Q: The target is the FDX-ACB domain of the phenylalanine--tRNA ligase beta subunit from Anaplasma marginale.

Target sequence: HKYQPVKRDFAFVLDQGVQSQALVDVVGCIPGVAEVSVFDFYCGDNIPEGKVSIAVAVVMISKVGTMTESEIKDVSERIIALVAQKLGGELR

Starting antibody Fv, numbered sequentially along each chain: VH: QVQLQHSGGGLEQPGGSLRISCAASGFTFSSYAMSWVRQAPGKGLQWVSTISVYDGKTHYADSVRGRFTVSRDTSKNMVYLQMNSLRVEDTALYYCVKERPVPEFWGQGTLVTVSS VL: DIQMTQSPATLSVSPGETVTLSCRASQSVGVFWAWYRHKAGQAPMILVSGILKHISGAPARFSGSGYGTEFTLTITSLQSEDFAVYYCLQHSSDSWTFGQGTKVEVK

Here is the predicted structure of the unmutated complex.
């Protein structure tokens, strides 16, 4: 990596039984995302019946410089949108 | 329990128009993408269109783009397919499908026949 | 568009046999694949997917495997209702593609 990566965490509420690899695949295909790793899996208080919470750490990198706040926001919005679109996941 | 109830099929002439509908129940309609899939006589399954839940964006198979329009009415739990400039090859049994995370629940289909 | 190629086109088997159907994608679809059974006069029924560990309502005799470009459906102890046409699906891109179908018929 040419420039300092940016790391952000996201937690999504998904249907029980959705494999964490599905979340990794969706997020990993987004331009600007270098790495995706699952670091938490939770089902308990405040999670609806039949749902789970899966948390991912996302490493973002730019090929042209240190990412601006606007670029970080754009990648983050695309992550949220695509997880909703492809998996029905809602940001926690 | 998820139910998808079709209506609006029938016979039309080439160049004509028809709207088919699917009424949804048993789930939070506004939370799920809806798709149309068709099967022409003697053929396999063919995806037609999807209307996304997140941003309402629509996607179409090349064979119907510009002629068909998918839409939804969340207050009535309805998804629609407006079919214009119909062709004989649009003759098929049309299914509505509840997507997400997988295309799991299908209606029983409505027959659209396009012939002179 | 992503092409989905099924094999075999037709399979003649006896009840109680175990069979494996195959599907190949022209480019990677990751986990975004599924298999359907389609009996005449009924809506297609989803059996397995790459996204969900288990499909509610799908009989346990159906199992799926694969990632990326190659996927299989295995049916153990084939039942009378399993003589039908099977389709694989990719839904990775904005446009879906079904395979051309595999007909499983009684020997």
């Amino acid at each position: 990596h040419k420039y300092q990566p940016v790391k952000r965490d996201f937690a999504f509420v998904l249907d029980q039984g959705v494999q964490s690899q599905a979340l990794v695949d969706v997020v990993g295909c987004i331009p600007g995302v270098a790495e995706v790793s699952v670091f938490d899996f939770y089902c308990g208080d405040n999670i609806p019946e039949g749902k789970v919470s899966i948390a991912v750490a996302v490493v973002m990198i730019s090929k042209v410089g240190t990412m601006t706040e606007s670029e970080i926001k754009d990648v983050s919005e695309r992550i949220i949108a695509l997880v909703a679109q492809k998996l029905g996941g809602e940001l926690r | 329990q998820v139910q998808l109830q079709h209506s609006g099929g029938g016979l039309e002439q080439p160049g004509g128009s028809l709207r088919i509908s699917c009424a949804a129940s048993g789930f939070t309609f506004s939370s799920y993408a809806m798709s149309w899939v068709r099967q022409a006589p003697g053929k396999g399954l063919q995806w037609v269109s999807t209307i996304s839940v997140y941003d309402g964006k629509t996607h179409y198979a090349d064979s119907v783009r510009g002629r068909f329009t998918v839409s939804r009415d969340t207050s009535k739990n309805m998804v629609y397919l407006q079919m214009n400039s119909l062709r004989v090859e649009d003759t098929a049994l049309y299914y509505c499908v509840k997507e997400r995370p997988v295309p799991e629940f299908w209606g029983q289909g409505t027959l659209v026949t396009v012939s002179s | 568009d992503i092409q989905m190629t099924q094999s075999p086109a037709t399979l003649s088997v006896s009840p109680g046999e175990t069979v494996t159907l195959s599907c190949r994608a022209s480019q990677s679809v990751g986990v975004f694949w599924a298999w359907y059974r389609h009996k005449a006069g009924q809506a297609p029924m989803i059996l397995v997917s790459g996204i969900l560990k288990h499909i509610s309502g799908a009989p346990a005799r159906f199992s799926g495997s694969g990632y990326g470009t190659e996927f299989t459906l295995t049916i153990t102890s084939l039942q009378s209702e399993d003589f039908a046409v099977y389709y694989c699906l990719q839904h990775s891109s904005d446009s879906w593609t079904f395979g051309q179908g595999t007909k499983v018929e009684v020997k």

A: All structures and binding changes here are computed by a model, not measured.

Q: What comes of VH Ser52 to Trp with VL Val31 to Ile, Leu52 to Ser and Lys53 to Pro?

A: This mutant scores far below the starting design, which remains the incumbent. The model cannot place it reliably. Originally, VH Ser52 hydrogen-bonds to the target's Gln85, VL Val31 packs against its Gln21 and Ala22, and VL Leu52 touches its Val18. VL Lys53 pairs backbones with target Gly17, which proline, lacking an amide hydrogen, might disrupt, but no substitution is isolated.

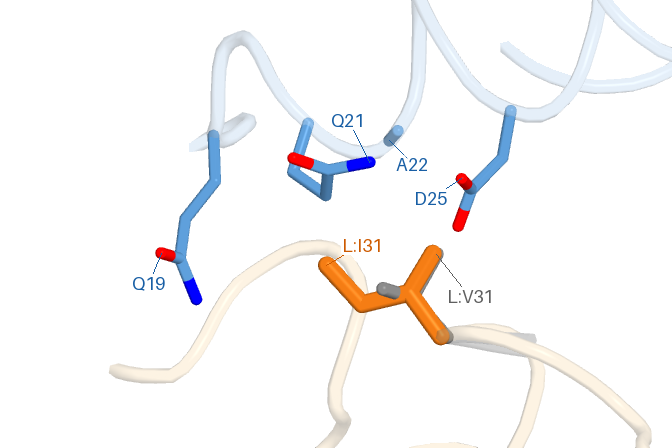
VL Val31 to Ile near target Gln21, Ala22 and Asp25, with the old side chain gray, the new one orange and target residues blue. Throughout, dashed lines are the polar contacts of just the one model drawn; the discussion ignores those that don't recur across predictions.

Q: And VL Gly30 to Leu?

A: It is expected to enhance affinity, and becomes the incumbent. In CDR-L1, glycine only grazes the target's helical Asp25. Leucine rests against that residue, and neighboring VL Val31 now does too. A side chain here probably covers surface that glycine leaves bare.

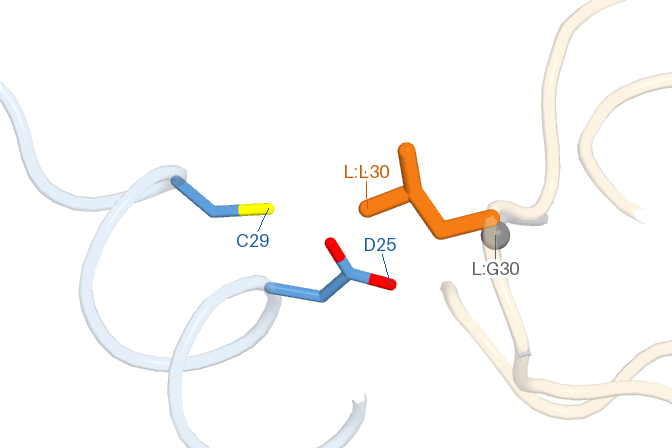
VL Gly30 to Leu beside target Asp25 and Cys29.

Q: How about VH Lys57 to Asn with VL Val31 to Leu, Leu52 to Pro and His91 to Asp?

A: The combination is expected to hurt badly, and yields no dependable pose. VH Lys57 has no steady contact to lose. The VL positions all do: Val31 with the target's Gln21, Ala22 and Asp25, Leu52 with its Val18, and His91 with its Lys86. They are the likelier sources of trouble.

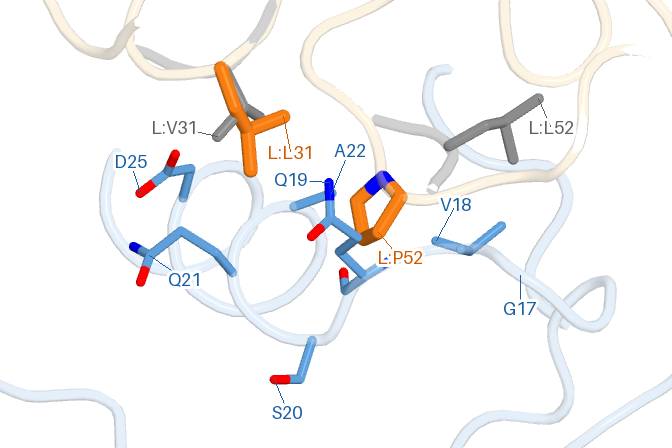
VL Val31 to Leu and Leu52 to Pro, laid onto the earlier pose, near target Gly17 through Ala22 and Asp25.

Q: What about VH Arg100 to Ser and Pro101 to Ser, plus VL Leu30 to Asp and Ser92 to Gly?

A: It scores far below the incumbent, with no convincing placement. In the incumbent's CDR-H3, Arg100 hydrogen-bonds to the backbone of target Ala84, while Pro101 lies against target Val18 and Leu87. Small serines would cover less surface. VL Asp30 could also repel target Asp25, and glycine might loosen the backbone bond from VL position 92 to target Lys86.

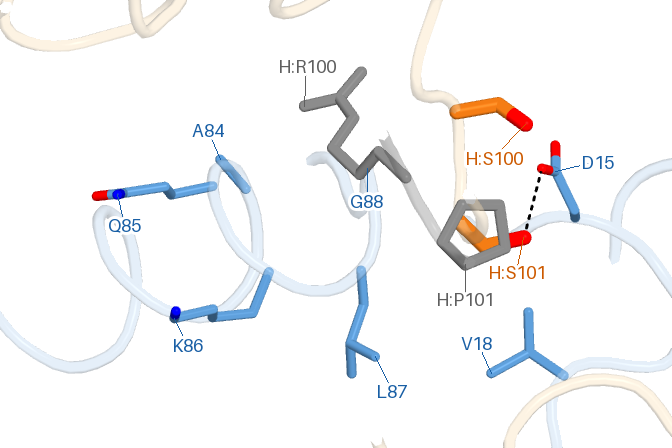
VH Arg100 to Ser and Pro101 to Ser near target Val18 and Ala84 through Gly88.

Q: How does VL Leu30 to Ile with Leu52 to Asn fare?

A: The pair is expected to reduce affinity. VL Ile30 keeps target Asp25 and reaches Cys29. VL Asn52 trades the contact with target Val18 for Gly17 and a backbone hydrogen bond to Gln19. Meanwhile, VL Val31 loses target Gln21 and its backbone bond to Asp25, and VL Ile51 leaves target Ala22. The weakened hold on that helix may outweigh the gains.

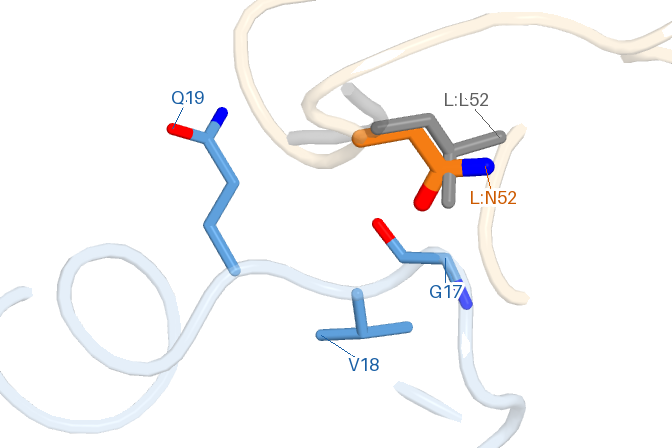
VL Leu52 to Asn beside target Gly17, Val18 and Gln19.

Q: And VH Ser52 to Leu with VL Val31 to Leu?

A: This scores about level with the incumbent, which stays. VH Leu52 packs against target Gln85, which serine now only brushes. VL Leu31 keeps target Gln21 and Ala22 but loses both packing and the backbone bond with Asp25. A gain and a loss may be canceling.

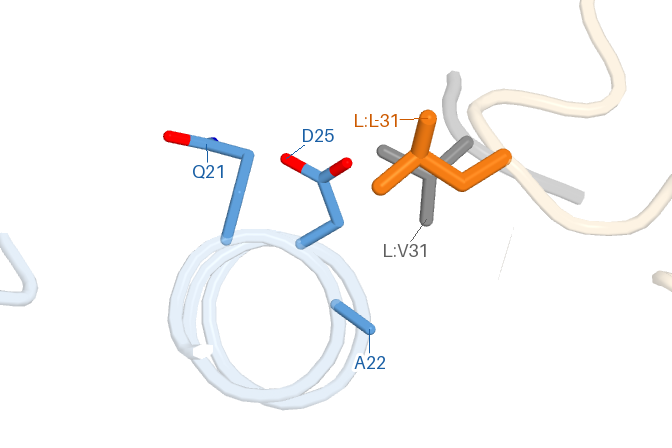
VL Val31 to Leu beside target Gln21, Ala22 and Asp25.

Q: What if VL Val31 to Leu comes with VL Leu52 to Pro?

A: That is expected to reduce affinity sharply, and the pose becomes uncertain. Since VL Leu31 is tolerated in the previous mutant, suspicion falls on proline. It replaces a leucine touching target Val18, between CDR-L2 residues whose backbones bond to target Gln19 and Gly17. Proline may distort that pairing.

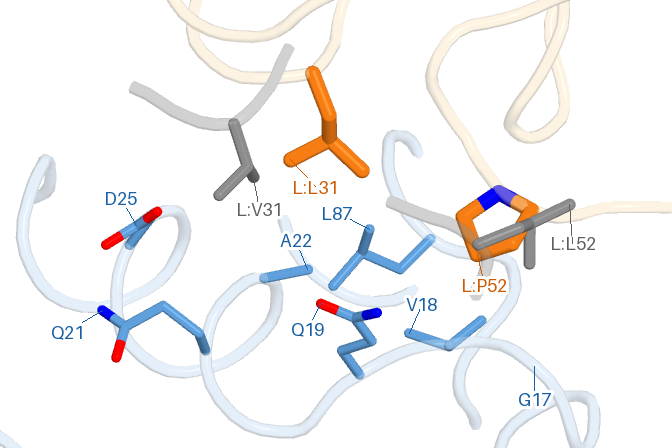
VL Val31 to Leu and Leu52 to Pro near target Gly17, Val18, Gln19, Ala22 and Asp25.

Q: How about VH Ser52 to Leu and Pro101 to Ala, with VL Leu30 to Gly and Val31 to Leu?

A: The mutant scores far below the incumbent and finds no reliable pose. The two new leucines are neutral as a pair, which points toward the other substitutions. VL Gly30 undoes the helpful packing on target Asp25, and VH Ala101 removes the ring lying against target Val18 and Leu87. Their shares cannot be separated.

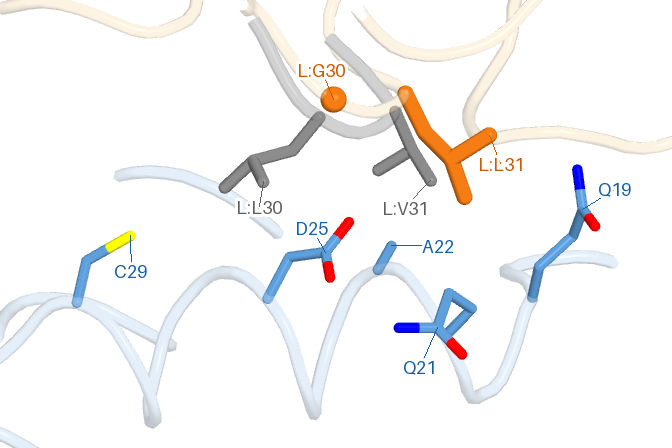
VL Val31 to Leu and Leu30 to Gly near target Gln21, Ala22, Asp25 and Cys29.

Q: What does VL Leu52 to Asn do alone?

A: It is expected to hurt. Asparagine still touches target Val18 and adds Gly17. Elsewhere, VH Glu99 gains a salt bridge to target Lys86 while VL Ser92 loses its backbone bond to that lysine. The contacts give no clear explanation, though a polar amide is plausibly a poorer neighbor for valine than leucine is.

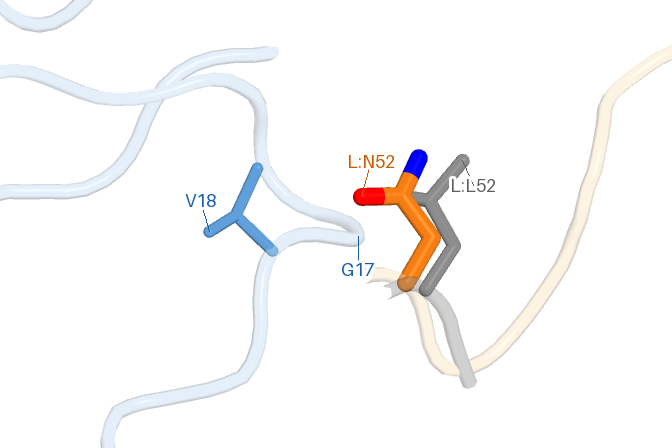
VL Leu52 to Asn beside target Gly17 and Val18.

Q: And VL His91 to Asp?

A: It scores roughly even with the incumbent and is not kept. This CDR-L3 position bonds to target Lys86 through its backbone, which aspartate also does, probably explaining the tolerance. VL Ser93 gains a backbone bond to the same lysine and VL Phe32 reaches target Asp25, while VL Val31 loses target Gln21.

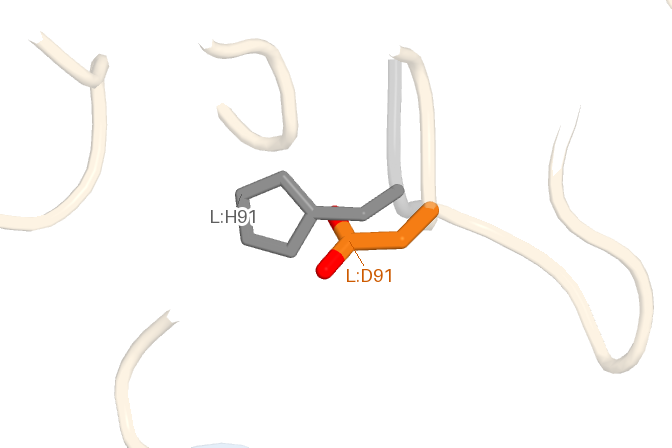
VL His91 to Asp, with no target residue close enough to be drawn.

Q: What about VL Leu30 to Glu with Ile51 to Thr?

A: Together they score below the incumbent. VL Glu30 still touches target Asp25, but brings one negative charge close to another. VL Thr51 retains the backbone pairing with target Gln19 while giving up isoleucine's nonpolar contacts with Ala22 and Leu87. Either could account for the drop.

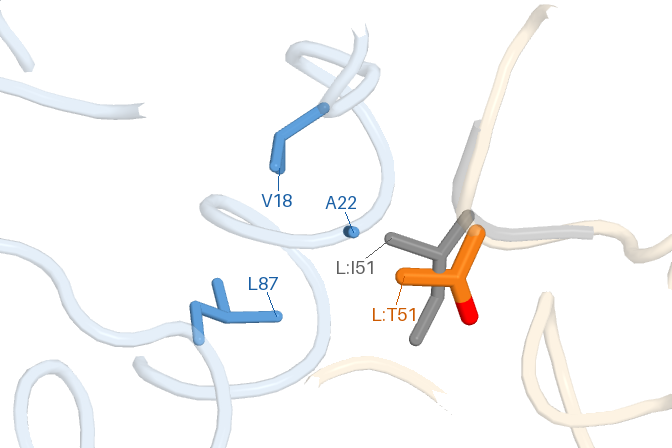
VL Ile51 to Thr near target Val18, Ala22 and Leu87.

Q: How does VL Phe32 to Tyr fare?

A: It is expected to hurt severely, leaving no trustworthy pose. Phenylalanine sits against the target's helical Val26, and tyrosine adds only a hydroxyl. The likely reading is a snug, nonpolar site with no room or partner for that group.

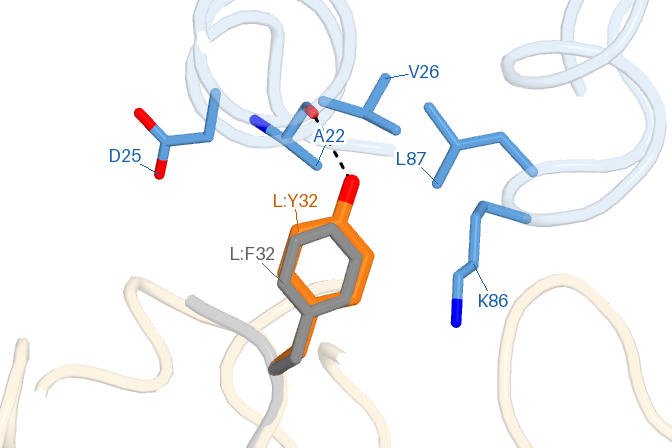
VL Phe32 to Tyr near target Val26, Lys86 and Leu87.

Q: And VL Val31 to Thr with His54 to Pro?

A: This pair is expected to enhance affinity greatly, and becomes the incumbent. VL Thr31, shaped like valine, keeps target Gln21, Ala22 and the backbone bond to Asp25, while packing on Asp25 passes to VL Phe32. VL position 54 makes no steady contact either way, and the backbone bonds from VL Gly50 to target Gln19 and VL Ser92 to target Lys86 disappear. These contacts do not explain the gain. Threonine may suit its polar neighbors, or proline may stiffen CDR-L2.

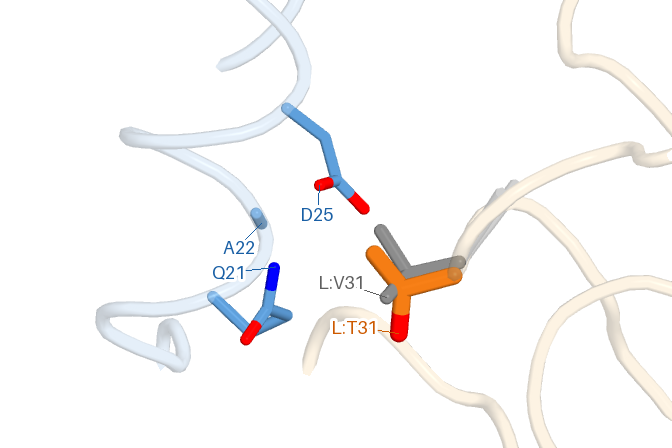
VL Val31 to Thr beside target Gln21, Ala22 and Asp25.

Q: What comes of VH Arg100 to Lys with VL Leu30 to Phe, Ile51 to Thr and Leu52 to Ile?

A: The set is expected to reduce affinity. VH Lys100 hardly reaches target Ala84, losing arginine's hydrogen bond there and its packing on Leu87 and Gly88. VL Thr51 loses target Ala22, and VL Thr31 its backbone bond to target Asp25. VL Ile52 preserves leucine's contacts. VL Phe30 adds target Cys29, and VL Phe32 and Ser92 regain target Lys86, apparently without compensating.

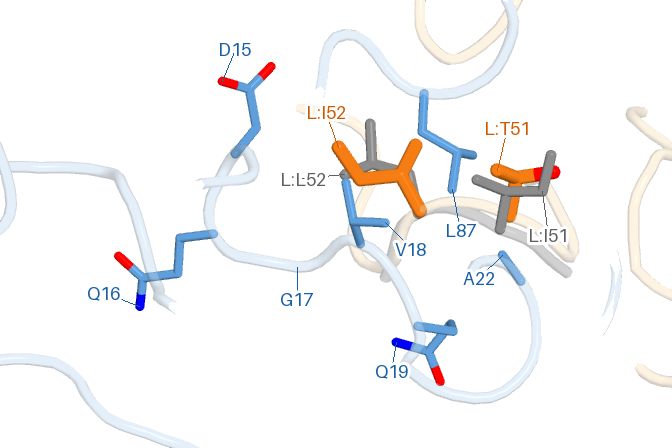
VL Ile51 to Thr and Leu52 to Ile near target Gly17, Val18, Gln19 and Ala22.

Q: How about VH Ala33 to Ser, Ser52 to Phe and Pro101 to Ala, with VL Ser93 to Pro?

A: It scores above the incumbent and replaces it. VH Phe52 packs against target Gln85, which VH Ser33 just brushes. VH Ala101 exchanges proline's packing for a backbone hydrogen bond with target Lys86, plausibly using its freed amide, so alanine is acceptable in this setting. VL Pro93 reaches target Leu82. In VH, Tyr54 also gains target Ala84, Asp55 hydrogen-bonds to target Gln85, and Glu99 forms a salt bridge with target Lys86. That helix appears better held, though no single substitution can take the credit.

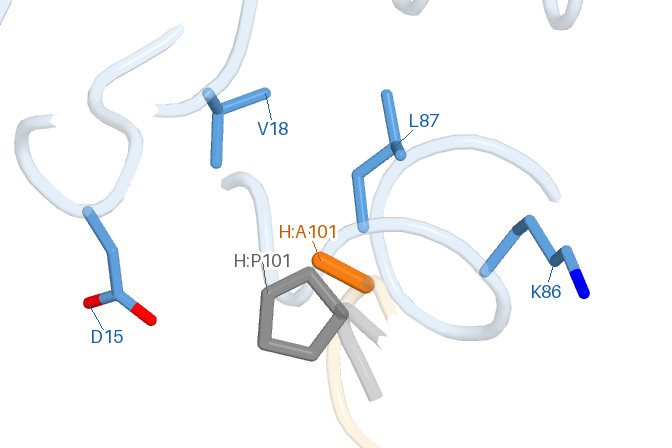
VH Pro101 to Ala near target Val18, Lys86 and Leu87.

Q: And VH Tyr54 to Phe and Glu99 to Asp, with VL Leu52 to Phe and His91 to Pro?

A: These are expected to hurt. VH Phe54 keeps target Ala84, and VL Phe52 extends to target Gln16. However, the shorter VH Asp99 loses the salt bridge to target Lys86, and VL Pro91 loses histidine's backbone and side-chain bonds to it. VH Ala101 also lets go of that lysine, and VH Asp55 of target Gln85. Stripping Lys86 of partners is a likely cause.

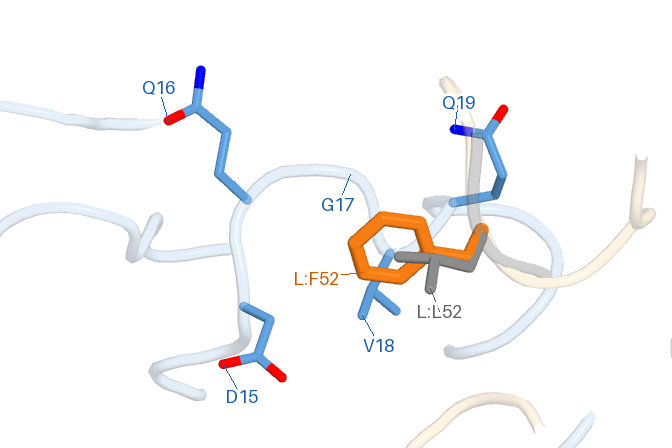
VL Leu52 to Phe beside target Gln16, Gly17 and Val18.

Q: What about VH Phe52 to Leu with VL Leu30 to Phe?

A: The mutant scores below the incumbent. VH Leu52 still meets target Gln85, and VL Phe30 adds target Cys29 to Asp25. VL Thr31 swaps packing on target Asp25 for a hydrogen bond, while VL Pro93 loses target Leu82. That loss may matter, but the contacts leave the cause unclear.

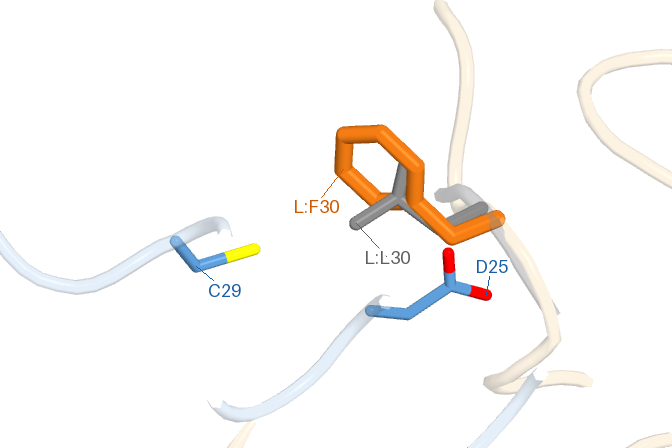
VL Leu30 to Phe beside target Asp25 and Cys29.

Q: Which design is best overall?

A: The one carrying Ser33, Phe52 and Ala101 in VH, and Leu30, Thr31, Pro54 and Pro93 in VL. It scores far above the start, with a confidently modeled interface.

Final sequence: VH: QVQLQHSGGGLEQPGGSLRISCAASGFTFSSYSMSWVRQAPGKGLQWVSTIFVYDGKTHYADSVRGRFTVSRDTSKNMVYLQMNSLRVEDTALYYCVKERAVPEFWGQGTLVTVSS VL: DIQMTQSPATLSVSPGETVTLSCRASQSVLTFWAWYRHKAGQAPMILVSGILKPISGAPARFSGSGYGTEFTLTITSLQSEDFAVYYCLQHSPDSWTFGQGTKVEVK

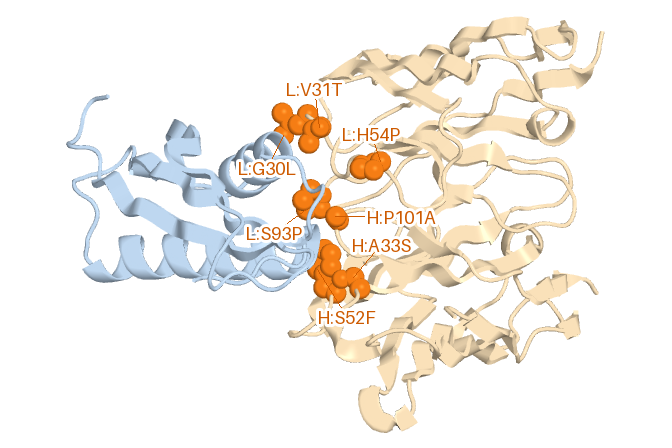
The whole final complex, with the target pale blue, the binder pale orange and side chains that differ from the start as orange spheres.

Q: What does this target want from a binder?

A: The predictions favor covering the target's helix from Gln21 to Cys29 with leucine at VL 30, a compact threonine at VL 31 and phenylalanine at VL 32, while framework VL Tyr67 hydrogen-bonds to target Gln21 and Asp25. Along target Gly17 to Gln19, they favor an undisturbed CDR-L2 backbone with nonpolar VL Ile51 and Leu52.

On the other helix, they favor giving target Lys86 a long acidic partner in VH Glu99, plus hydrogen bonds from VH Ala101 and VL His91. Target Gln85 takes an aromatic VH Phe52 and a polar VH Asp55, and target Leu82 takes VL Pro93. The long VH Arg100 forms a salt bridge with target Asp15, despite lying near target Lys51.

The clearest things to avoid are tyrosine at VL 32 and asparagine at VL 52. On evidence from combined substitutions only, the predictions also disfavor acids at VL 30, threonine at VL 51, proline at VL 52 or 91, and shorter side chains at VH 99 or 100.